# Nanobody variants against the RRM domain of human NXF5

The nanobody covered a helix and the adjoining loop on the RRM domain of human nuclear RNA export factor 5 (NXF5), a surface that mixes hydrophobic and polar side chains with exposed backbone.

Target sequence: WFKVTIPYGIKYDKAWLMNSIQSNCSVPFTPVDFHYIRNRACFFVQVASAASALKDVSYKIYDDENQKICIFVSHFTAPY

Starting nanobody: EVQLLESGGGEVQPGGSLRLSCAASGFTLGNYRMSWYRQAPGKQREWVSTILSLGSTSYAESVKGRFTISRDNAKNTLYLQMSSLRAEDTAVYYCATIILELIPGGRFLRKYYWGQGTLVTVKP

Here is the predicted structure of the unmutated complex.
Amino acid sequence: WFKVTIPYGIKYDKAWLMNSIQSNCSVPFTPVDFHYIRNRACFFVQVASAASALKDVSYKIYDDENQKICIFVSHFTAPY
Amino acid sequence: EVQLLESGGGEVQPGGSLRLSCAASGFTLGNYRMSWYRQAPGKQREWVSTILSLGSTSYAESVKGRFTISRDNAKNTLYLQMSSLRAEDTAVYYCATIILELIPGGRFLRKYYWGQGTLVTVKP
Repeated sequence: WFKVTIPYGIKYDKAWLMNSIQSNCSVPFTPVDFHYIRNRACFFVQVASAASALKDVSYKIYDDENQKICIFVSHFTAPY
Repeated sequence: EVQLLESGGGEVQPGGSLRLSCAASGFTLGNYRMSWYRQAPGKQREWVSTILSLGSTSYAESVKGRFTISRDNAKNTLYLQMSSLRAEDTAVYYCATIILELIPGGRFLRKYYWGQGTLVTVKP
């Protein structure tokens, strides 16, 4: 599994954030266990190719205030 | 509600050109990854081309250099410009998108939306 973390992700609508990332991701993914923790948005993906594609869209997606969205991806054993 | 309507299919001679259109409603096409697929009789549906929301394009090797995906965001319409058409390009062509939908329990469902298709026939 891979953990995906978006700093300051709490300011974004959940559905908007996921579809904005999906729309620019070369590999389709399904986010697992999407949640907010502190100021971050977090979710998991199981497939390494999806994790790699998510890394590649970091700082490429703009929000409503023309700020770039940062995406971190790290290895994770399981979300439960 | 999300709808996709393809048009522009027809009969052409080998080496000919067609432009397919896909009119989208119920969502802003420019904010989503959009794709073309095709299905020849008796074959599995195959991926043809994708345009990402930020405009990056990709193509199946069999159509690279002959087909061009594009869009007009003001008209909410996706295009496929086909040139140098061959008999092997004969198929029903579909436009498609992926939308992540929230379902009860706060989970995401990855849902594919498809048009009804438009037939392209390249005569021998």

Numbering runs sequentially along each chain and follows no antibody scheme. All structures were computed, and the effect of each mutation was inferred from those predictions rather than measured. Each step was made on the baseline, the best design up to that point.

## Step 1: L100→N and L102→W

Once L100→N and L102→W were made in CDR3, the binder was predicted to grip the target far more loosely than the baseline did. L100 had rested against target M18, Q22 and P31, and L102 against target K14. The variant could not be placed reliably. A polar amide may have suited the hydrophobic patch poorly, or tryptophan may have been too bulky.

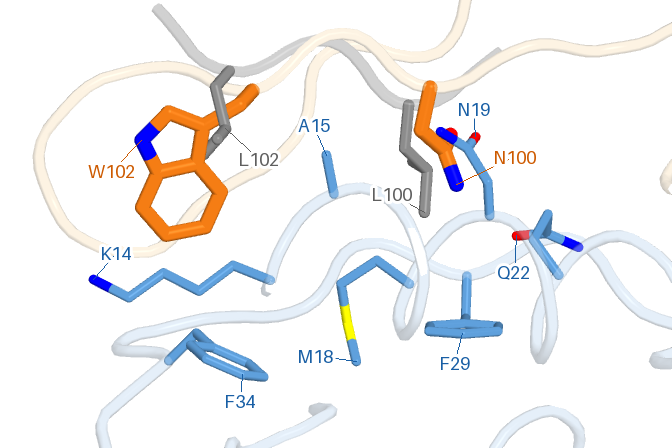
L100→N and L102→W near target K14, M18, N19 and Q22, with old side chains in gray, new ones in orange and target residues in blue. Each close-up shows one of several predicted models, with close polar atoms joined by dashes; the text follows the consensus of the predictions, so the two can differ.

## Step 2: S53→N and F108→Y

Following S53→N and F108→Y, the modelled complex was far less stable. In CDR2, S53 had lain against target S23, their backbones hydrogen-bonded. In CDR3, F108 had nestled among target K14, A15, M18, P31 and F34. No dependable pose emerged, perhaps because this largely nonpolar pocket could not accommodate a hydroxyl, though S53→N may have contributed.

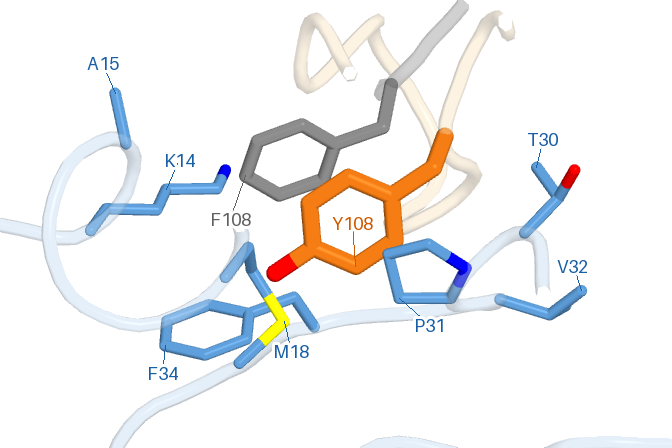
F108→Y, overlaid on the earlier pose, with target K14, M18, P31 and F34.

## Step 3: F108→D and Y112→F

The variant with F108→D and Y112→F was expected to be far less able to bind. Y112, late in CDR3, had only grazed target P28, whereas F108 had filled the pocket beside target M18. The new contacts were uncertain, but putting a short, charged carboxylate in place of that ring seemed the likelier cause.

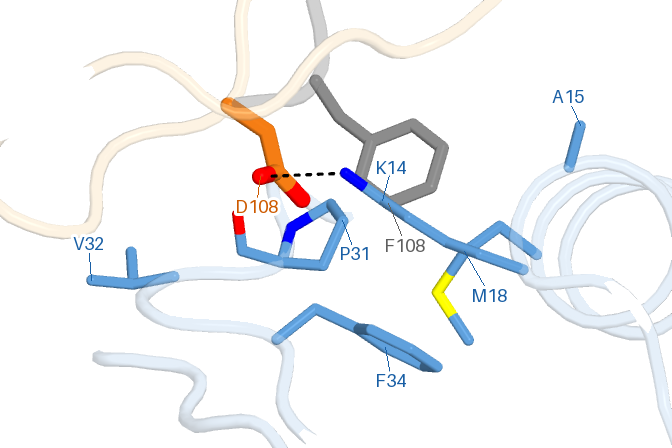
F108→D with target K14, A15, M18, P31 and F34.

## Step 4: L100→K

With L100→K, the binder fell far short of the baseline in predicted binding. Leucine had covered target M18, Q22 and P31 while its backbone hydrogen-bonded to target N19. Lysine alone was enough to leave the binding mode unresolved, probably because burying its charge there would cost hydration with little in return.

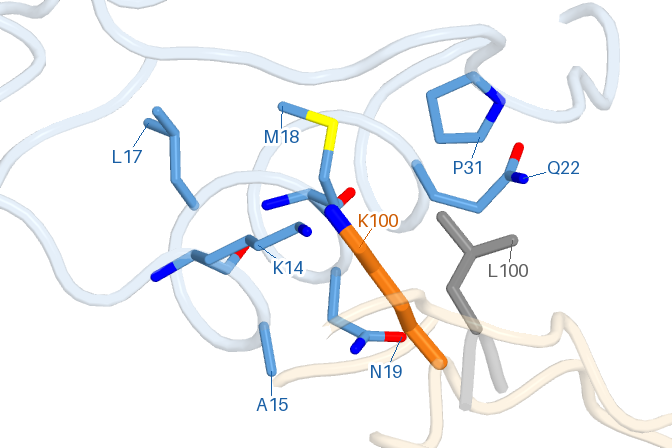
L100→K, overlaid on the earlier pose, with target M18, N19, Q22 and P31.

## Step 5: L52→K and G106→I

Compared with the baseline, L52→K and G106→I were predicted to reduce affinity sharply. L52 in CDR2 had leaned on target N24, and G106 in CDR3 had just brushed target K14. Without a trustworthy pose, the cause stayed open. Lysine may have spoiled the leucine's fit, or branched isoleucine may have strained a turn that glycine allowed.

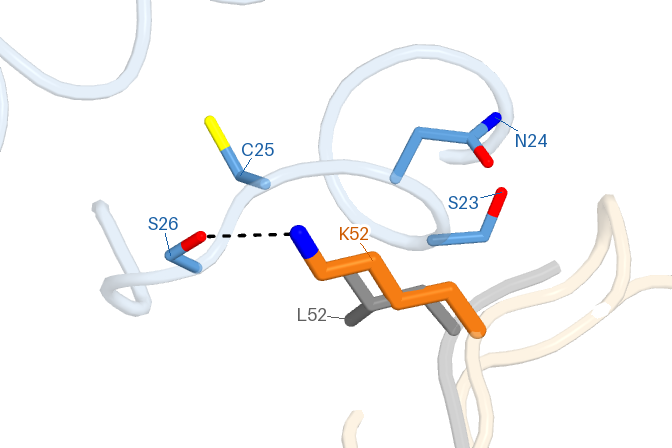
L52→K beside target S23, N24, C25 and S26.

## Step 6: R33→P and R110→W

For binding to the target, R33→P with R110→W was computed to be strongly unfavorable. R33 in CDR1 had hydrogen-bonded to the backbone of target C25, and R110 in CDR3 to that of target P28. The variant found no convincing position. Both replacements removed long, flexible hydrogen-bond donors, and proline may also have distorted the binder's backbone.

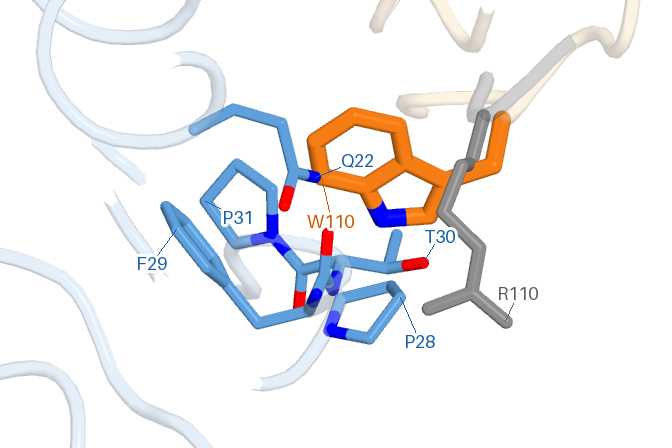
R110→W, overlaid on the earlier pose, with target P28, F29, T30 and P31.

## Step 7: G106→N

Once G106→N was made, the binder was predicted to grip more tightly than the baseline, which until then had been the starting design. Where glycine had scarcely reached target K14, asparagine formed a hydrogen bond with it. An amide oxygen is a good acceptor for lysine's ammonium group, which plausibly explained the gain. N106 was carried forward.

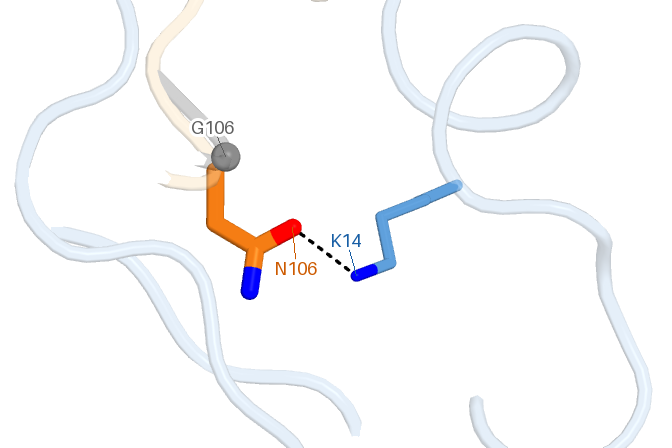
G106→N beside target K14.

## Step 8: S53→L

Following S53→L, the modelled complex was less stable. Leucine kept the backbone hydrogen bond with target S23 and added contact with target N24. However, the binder's neighboring L54 lost both its packing and its backbone hydrogen bond to N24. The larger side chain seemed to have gained its contact at its neighbor's expense, and S53 stayed.

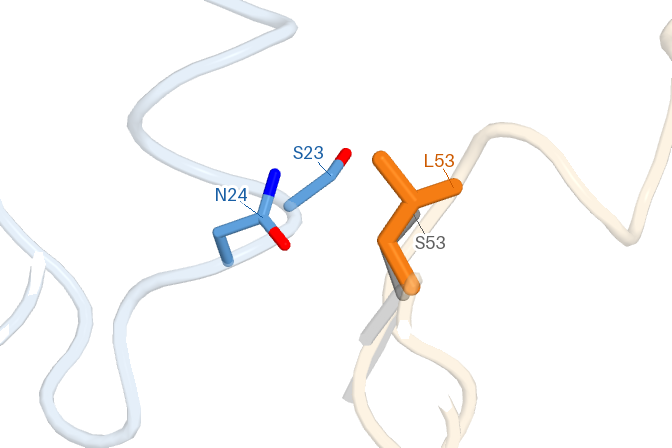
S53→L beside target S23 and N24.

## Step 9: R33→M and I98→Y

R33→M and I98→Y were expected to leave the nanobody less able to bind. Methionine touched target S23 and S26 but lacked arginine's contact with P28 and its hydrogen bond to the C25 backbone. In CDR3, tyrosine kept isoleucine's contacts with target Q22 and P28 and added a hydrogen bond to Q22. Binder R110, meanwhile, lost its bond to the P28 backbone. The losses apparently outweighed the gains, and neither mutation was kept.

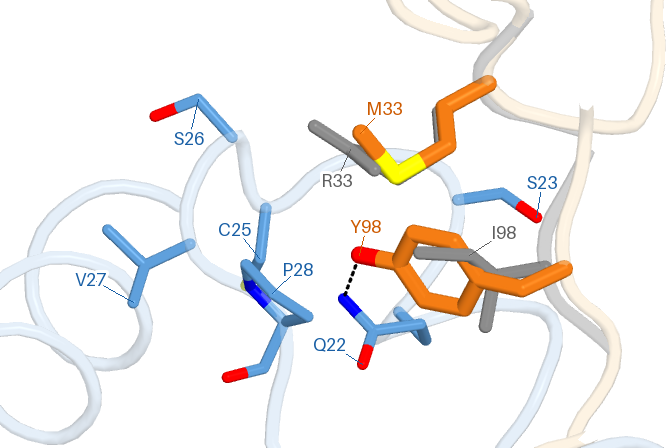
R33→M and I98→Y with target Q22, S23, C25, S26 and P28.

## Step 10: L52→Y and L100→I

With L52→Y and L100→I, the binder was predicted to underperform the baseline by a wide margin. L52 had contacted target N24 and S26, and L100 had sat among target M18, Q22, F29 and P31. No reliable arrangement was found. Isoleucine is as hydrophobic as leucine, so either its different branching or the bulk of Y52 may have upset the fit.

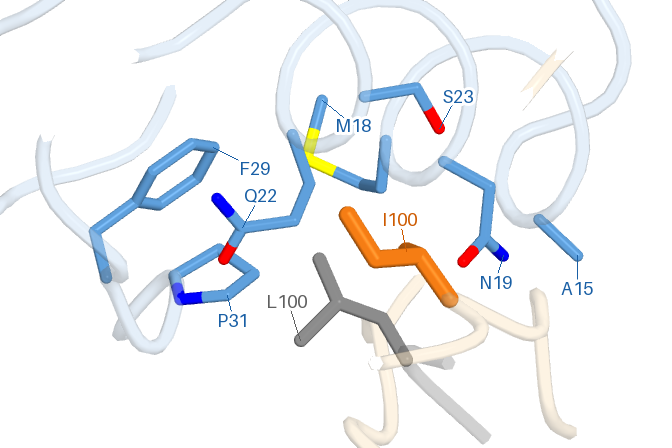
L100→I, overlaid on the earlier pose, with target M18, Q22, F29 and P31.

## Step 11: N31→D and F108→V

Relative to the baseline, N31→D and F108→V were predicted to lower affinity greatly. N31 in CDR1 had bonded to target S23 through its own backbone, which aspartate could in principle also do. The variant's placement was unclear, but valine was probably too short to span the pocket from target A15 to F34.

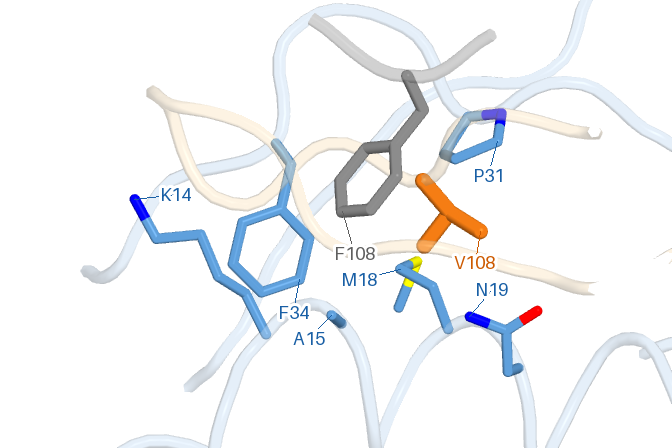
F108→V, overlaid on the earlier pose, with target A15, M18, P31 and F34.

## Step 12: N31→K and I98→S

The pairing of N31→K and I98→S was computed to be highly unfavorable. I98 had supplied a nonpolar surface against target Q22 and P28, which a small, polar serine would be unlikely to replace. Lysine also put a charge beside the backbone bond to target S23. There was no credible pose to distinguish these effects.

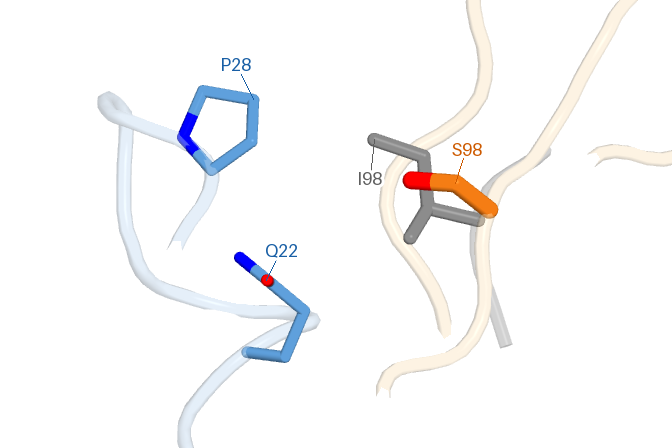
I98→S, overlaid on the earlier pose, with target Q22 and P28.

## Step 13: N31→L and F108→Y

Once N31→L and F108→Y were made, the predicted grip was far looser than the baseline's. Neither the bond to target S23 nor the ring's fit against target M18 and F34 could be confirmed. Tyrosine at 108 had now fared poorly with different partners, which cast suspicion on its hydroxyl, although every variant at 31 had fared poorly too.

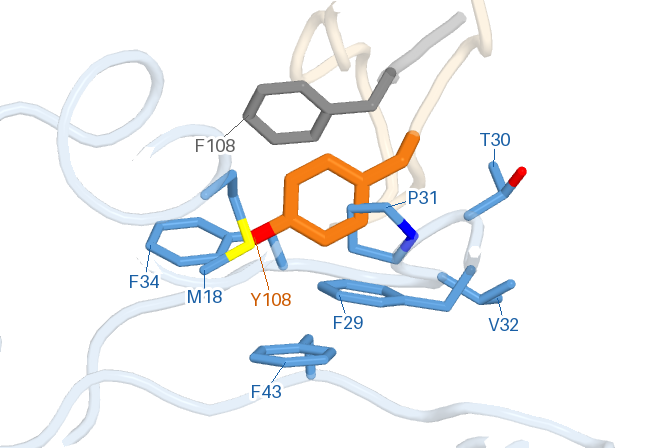
F108→Y, overlaid on the earlier pose, with target M18, P31, V32 and F34.

## Step 14: F108→Y and R110→K

Following F108→Y and R110→K, the modelled complex was far less stable. Both mutations were conservative, yet the binder had no well-defined position. Lysine may have failed to reproduce arginine's packing and hydrogen bond at target P28. The simpler inference, given steps 2 and 13, was that the pocket beside target P31 disfavored tyrosine.

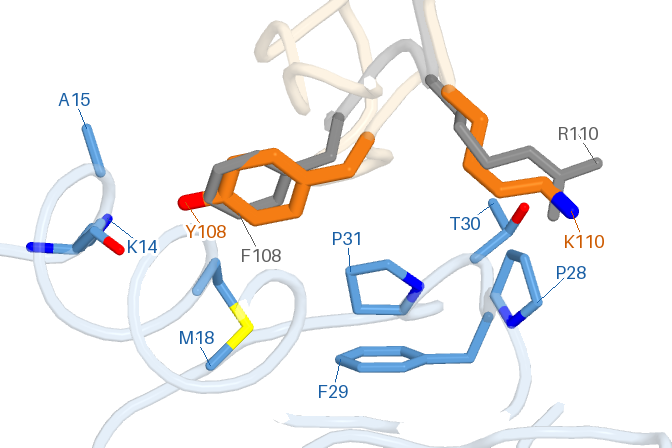
F108→Y and R110→K with target K14, M18, P28 and P31.

## Step 15: N31→V and R33→Y

The variant with N31→V and R33→Y was expected to be much less able to bind. Both original CDR1 residues had engaged target S23, and R33 had also reached target P28 and the C25 backbone. The new contacts could not be established. A rigid ring may have lacked arginine's reach, or valine may have altered the loop's shape.

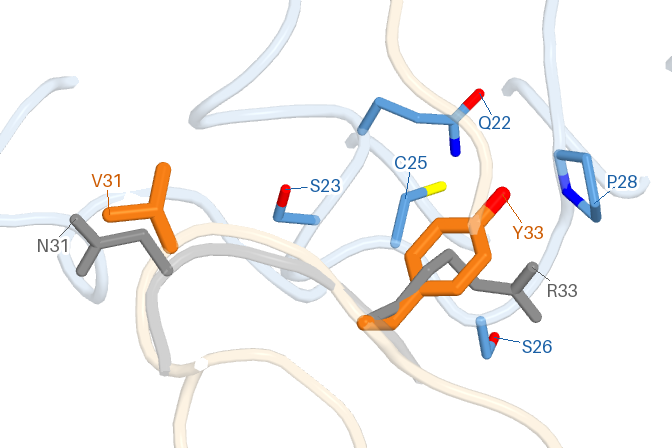
N31→V and R33→Y, overlaid on the earlier pose, with target S23, C25, S26 and P28.

## Step 16: R33→S and L52→S

With R33→S and L52→S, the binder trailed far behind the baseline in predicted binding. Between them, R33 and L52 had covered target S23 through S26, along with P28. The pose was indeterminate, but serines were probably too short to maintain either the packing or the hydrogen bond to the target's backbone.

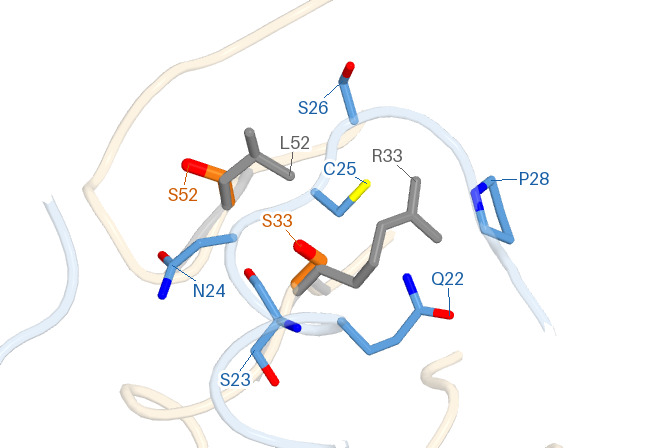
R33→S and L52→S, overlaid on the earlier pose, with target S23, N24, C25, S26 and P28.

## Step 17: I99→F and Y112→N

Compared with the baseline, I99→F and Y112→N in CDR3 were predicted to enhance affinity. Phenylalanine only skimmed target N19, as isoleucine had. Asparagine gave up tyrosine's faint touch on target P28, and binder F108 lost contact with target A15. These contacts did not explain the gain. Both mutations joined N106 in the baseline.

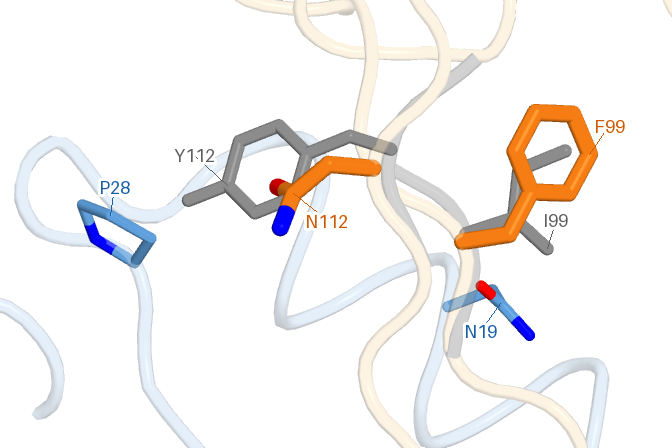
I99→F and Y112→N with target N19 and P28.

## Step 18: F99→I and I103→L

Together, F99→I and I103→L had essentially no computed effect on binding. Residue 99 remained at the fringe of target N19, and neither side chain at CDR3 position 103 engaged the target consistently. Binder N106 picked up contact with target F34, without evident benefit. The result suggested that phenylalanine at 99 was dispensable, but the baseline stayed unchanged.

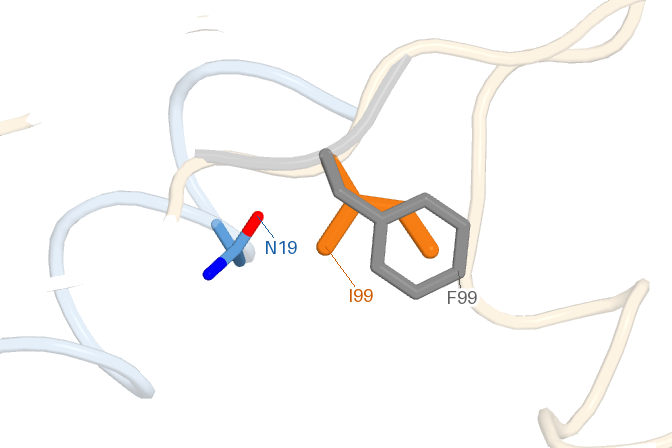
F99→I beside target N19.

## Step 19: F99→I and N106→D

Once F99→I and N106→D were made, the binder was predicted to grip more tightly than the baseline did. Aspartate lay against target K14 and replaced asparagine's hydrogen bond with a salt bridge, while residue 99 still hardly met target N19. Binder S53 gained a backbone hydrogen bond to target N24, and binder F108 regained target A15. Since F99→I had been part of a neutral pair in step 18, the charge pairing was the likelier cause, though it was not tested alone. Both mutations were kept.

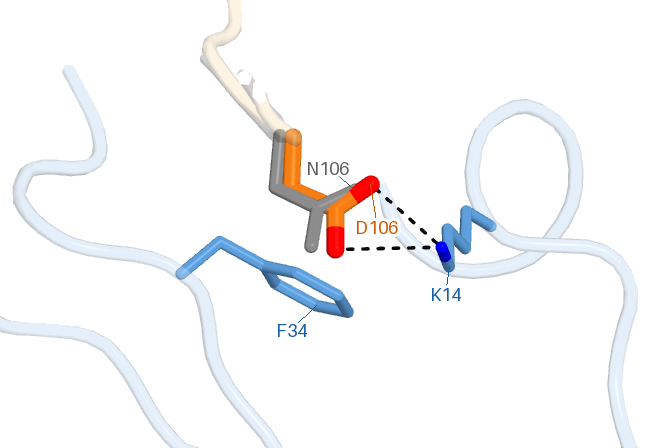
N106→D with target K14 and F34.

## The final design: G106→D and Y112→N

The design from step 19 was the best overall and was predicted to bind far better than the start. With position 99 back to isoleucine, it differed only by G106→D and Y112→N, and its interface was modelled with confidence.

Final nanobody: EVQLLESGGGEVQPGGSLRLSCAASGFTLGNYRMSWYRQAPGKQREWVSTILSLGSTSYAESVKGRFTISRDNAKNTLYLQMSSLRAEDTAVYYCATIILELIPGDRFLRKNYWGQGTLVTVKP

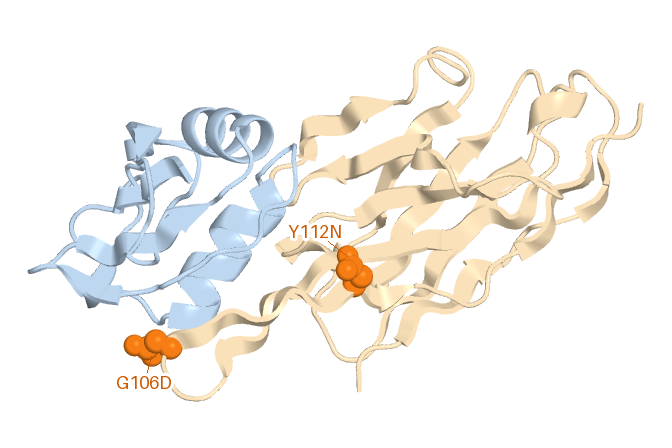
The whole final complex, with the target in pale blue, the binder in pale orange and the side chains from G106→D and Y112→N as orange spheres.

## What this target wants from a binder

The predictions favored a closely fitted hydrophobic center in CDR3: phenylalanine at 108 against target M18, P31 and F34, leucine at 100 against target M18, Q22 and P31, and isoleucine at 98 against target Q22 and P28. Every variant that altered these positions fared worse, even with conservative replacements, although only L100→K was tested alone.

Along target S23 to P28, they favored hydrogen bonds involving backbone groups, supported by compact packing. That meant arginine at binder position 33, leucines at 52 and 54, and a small serine at 53. Keeping binder N31 and R110 also looked safer, on the evidence of paired mutations only.

At the edge, they favored an acceptor at binder position 106 facing target K14, with aspartate apparently better than asparagine. Positions 99, 103 and 112 tolerated some change. The predictions argued against adding charge or polarity to the hydrophobic center, enlarging residue 53, and giving up the reach of R33 to the target's backbone.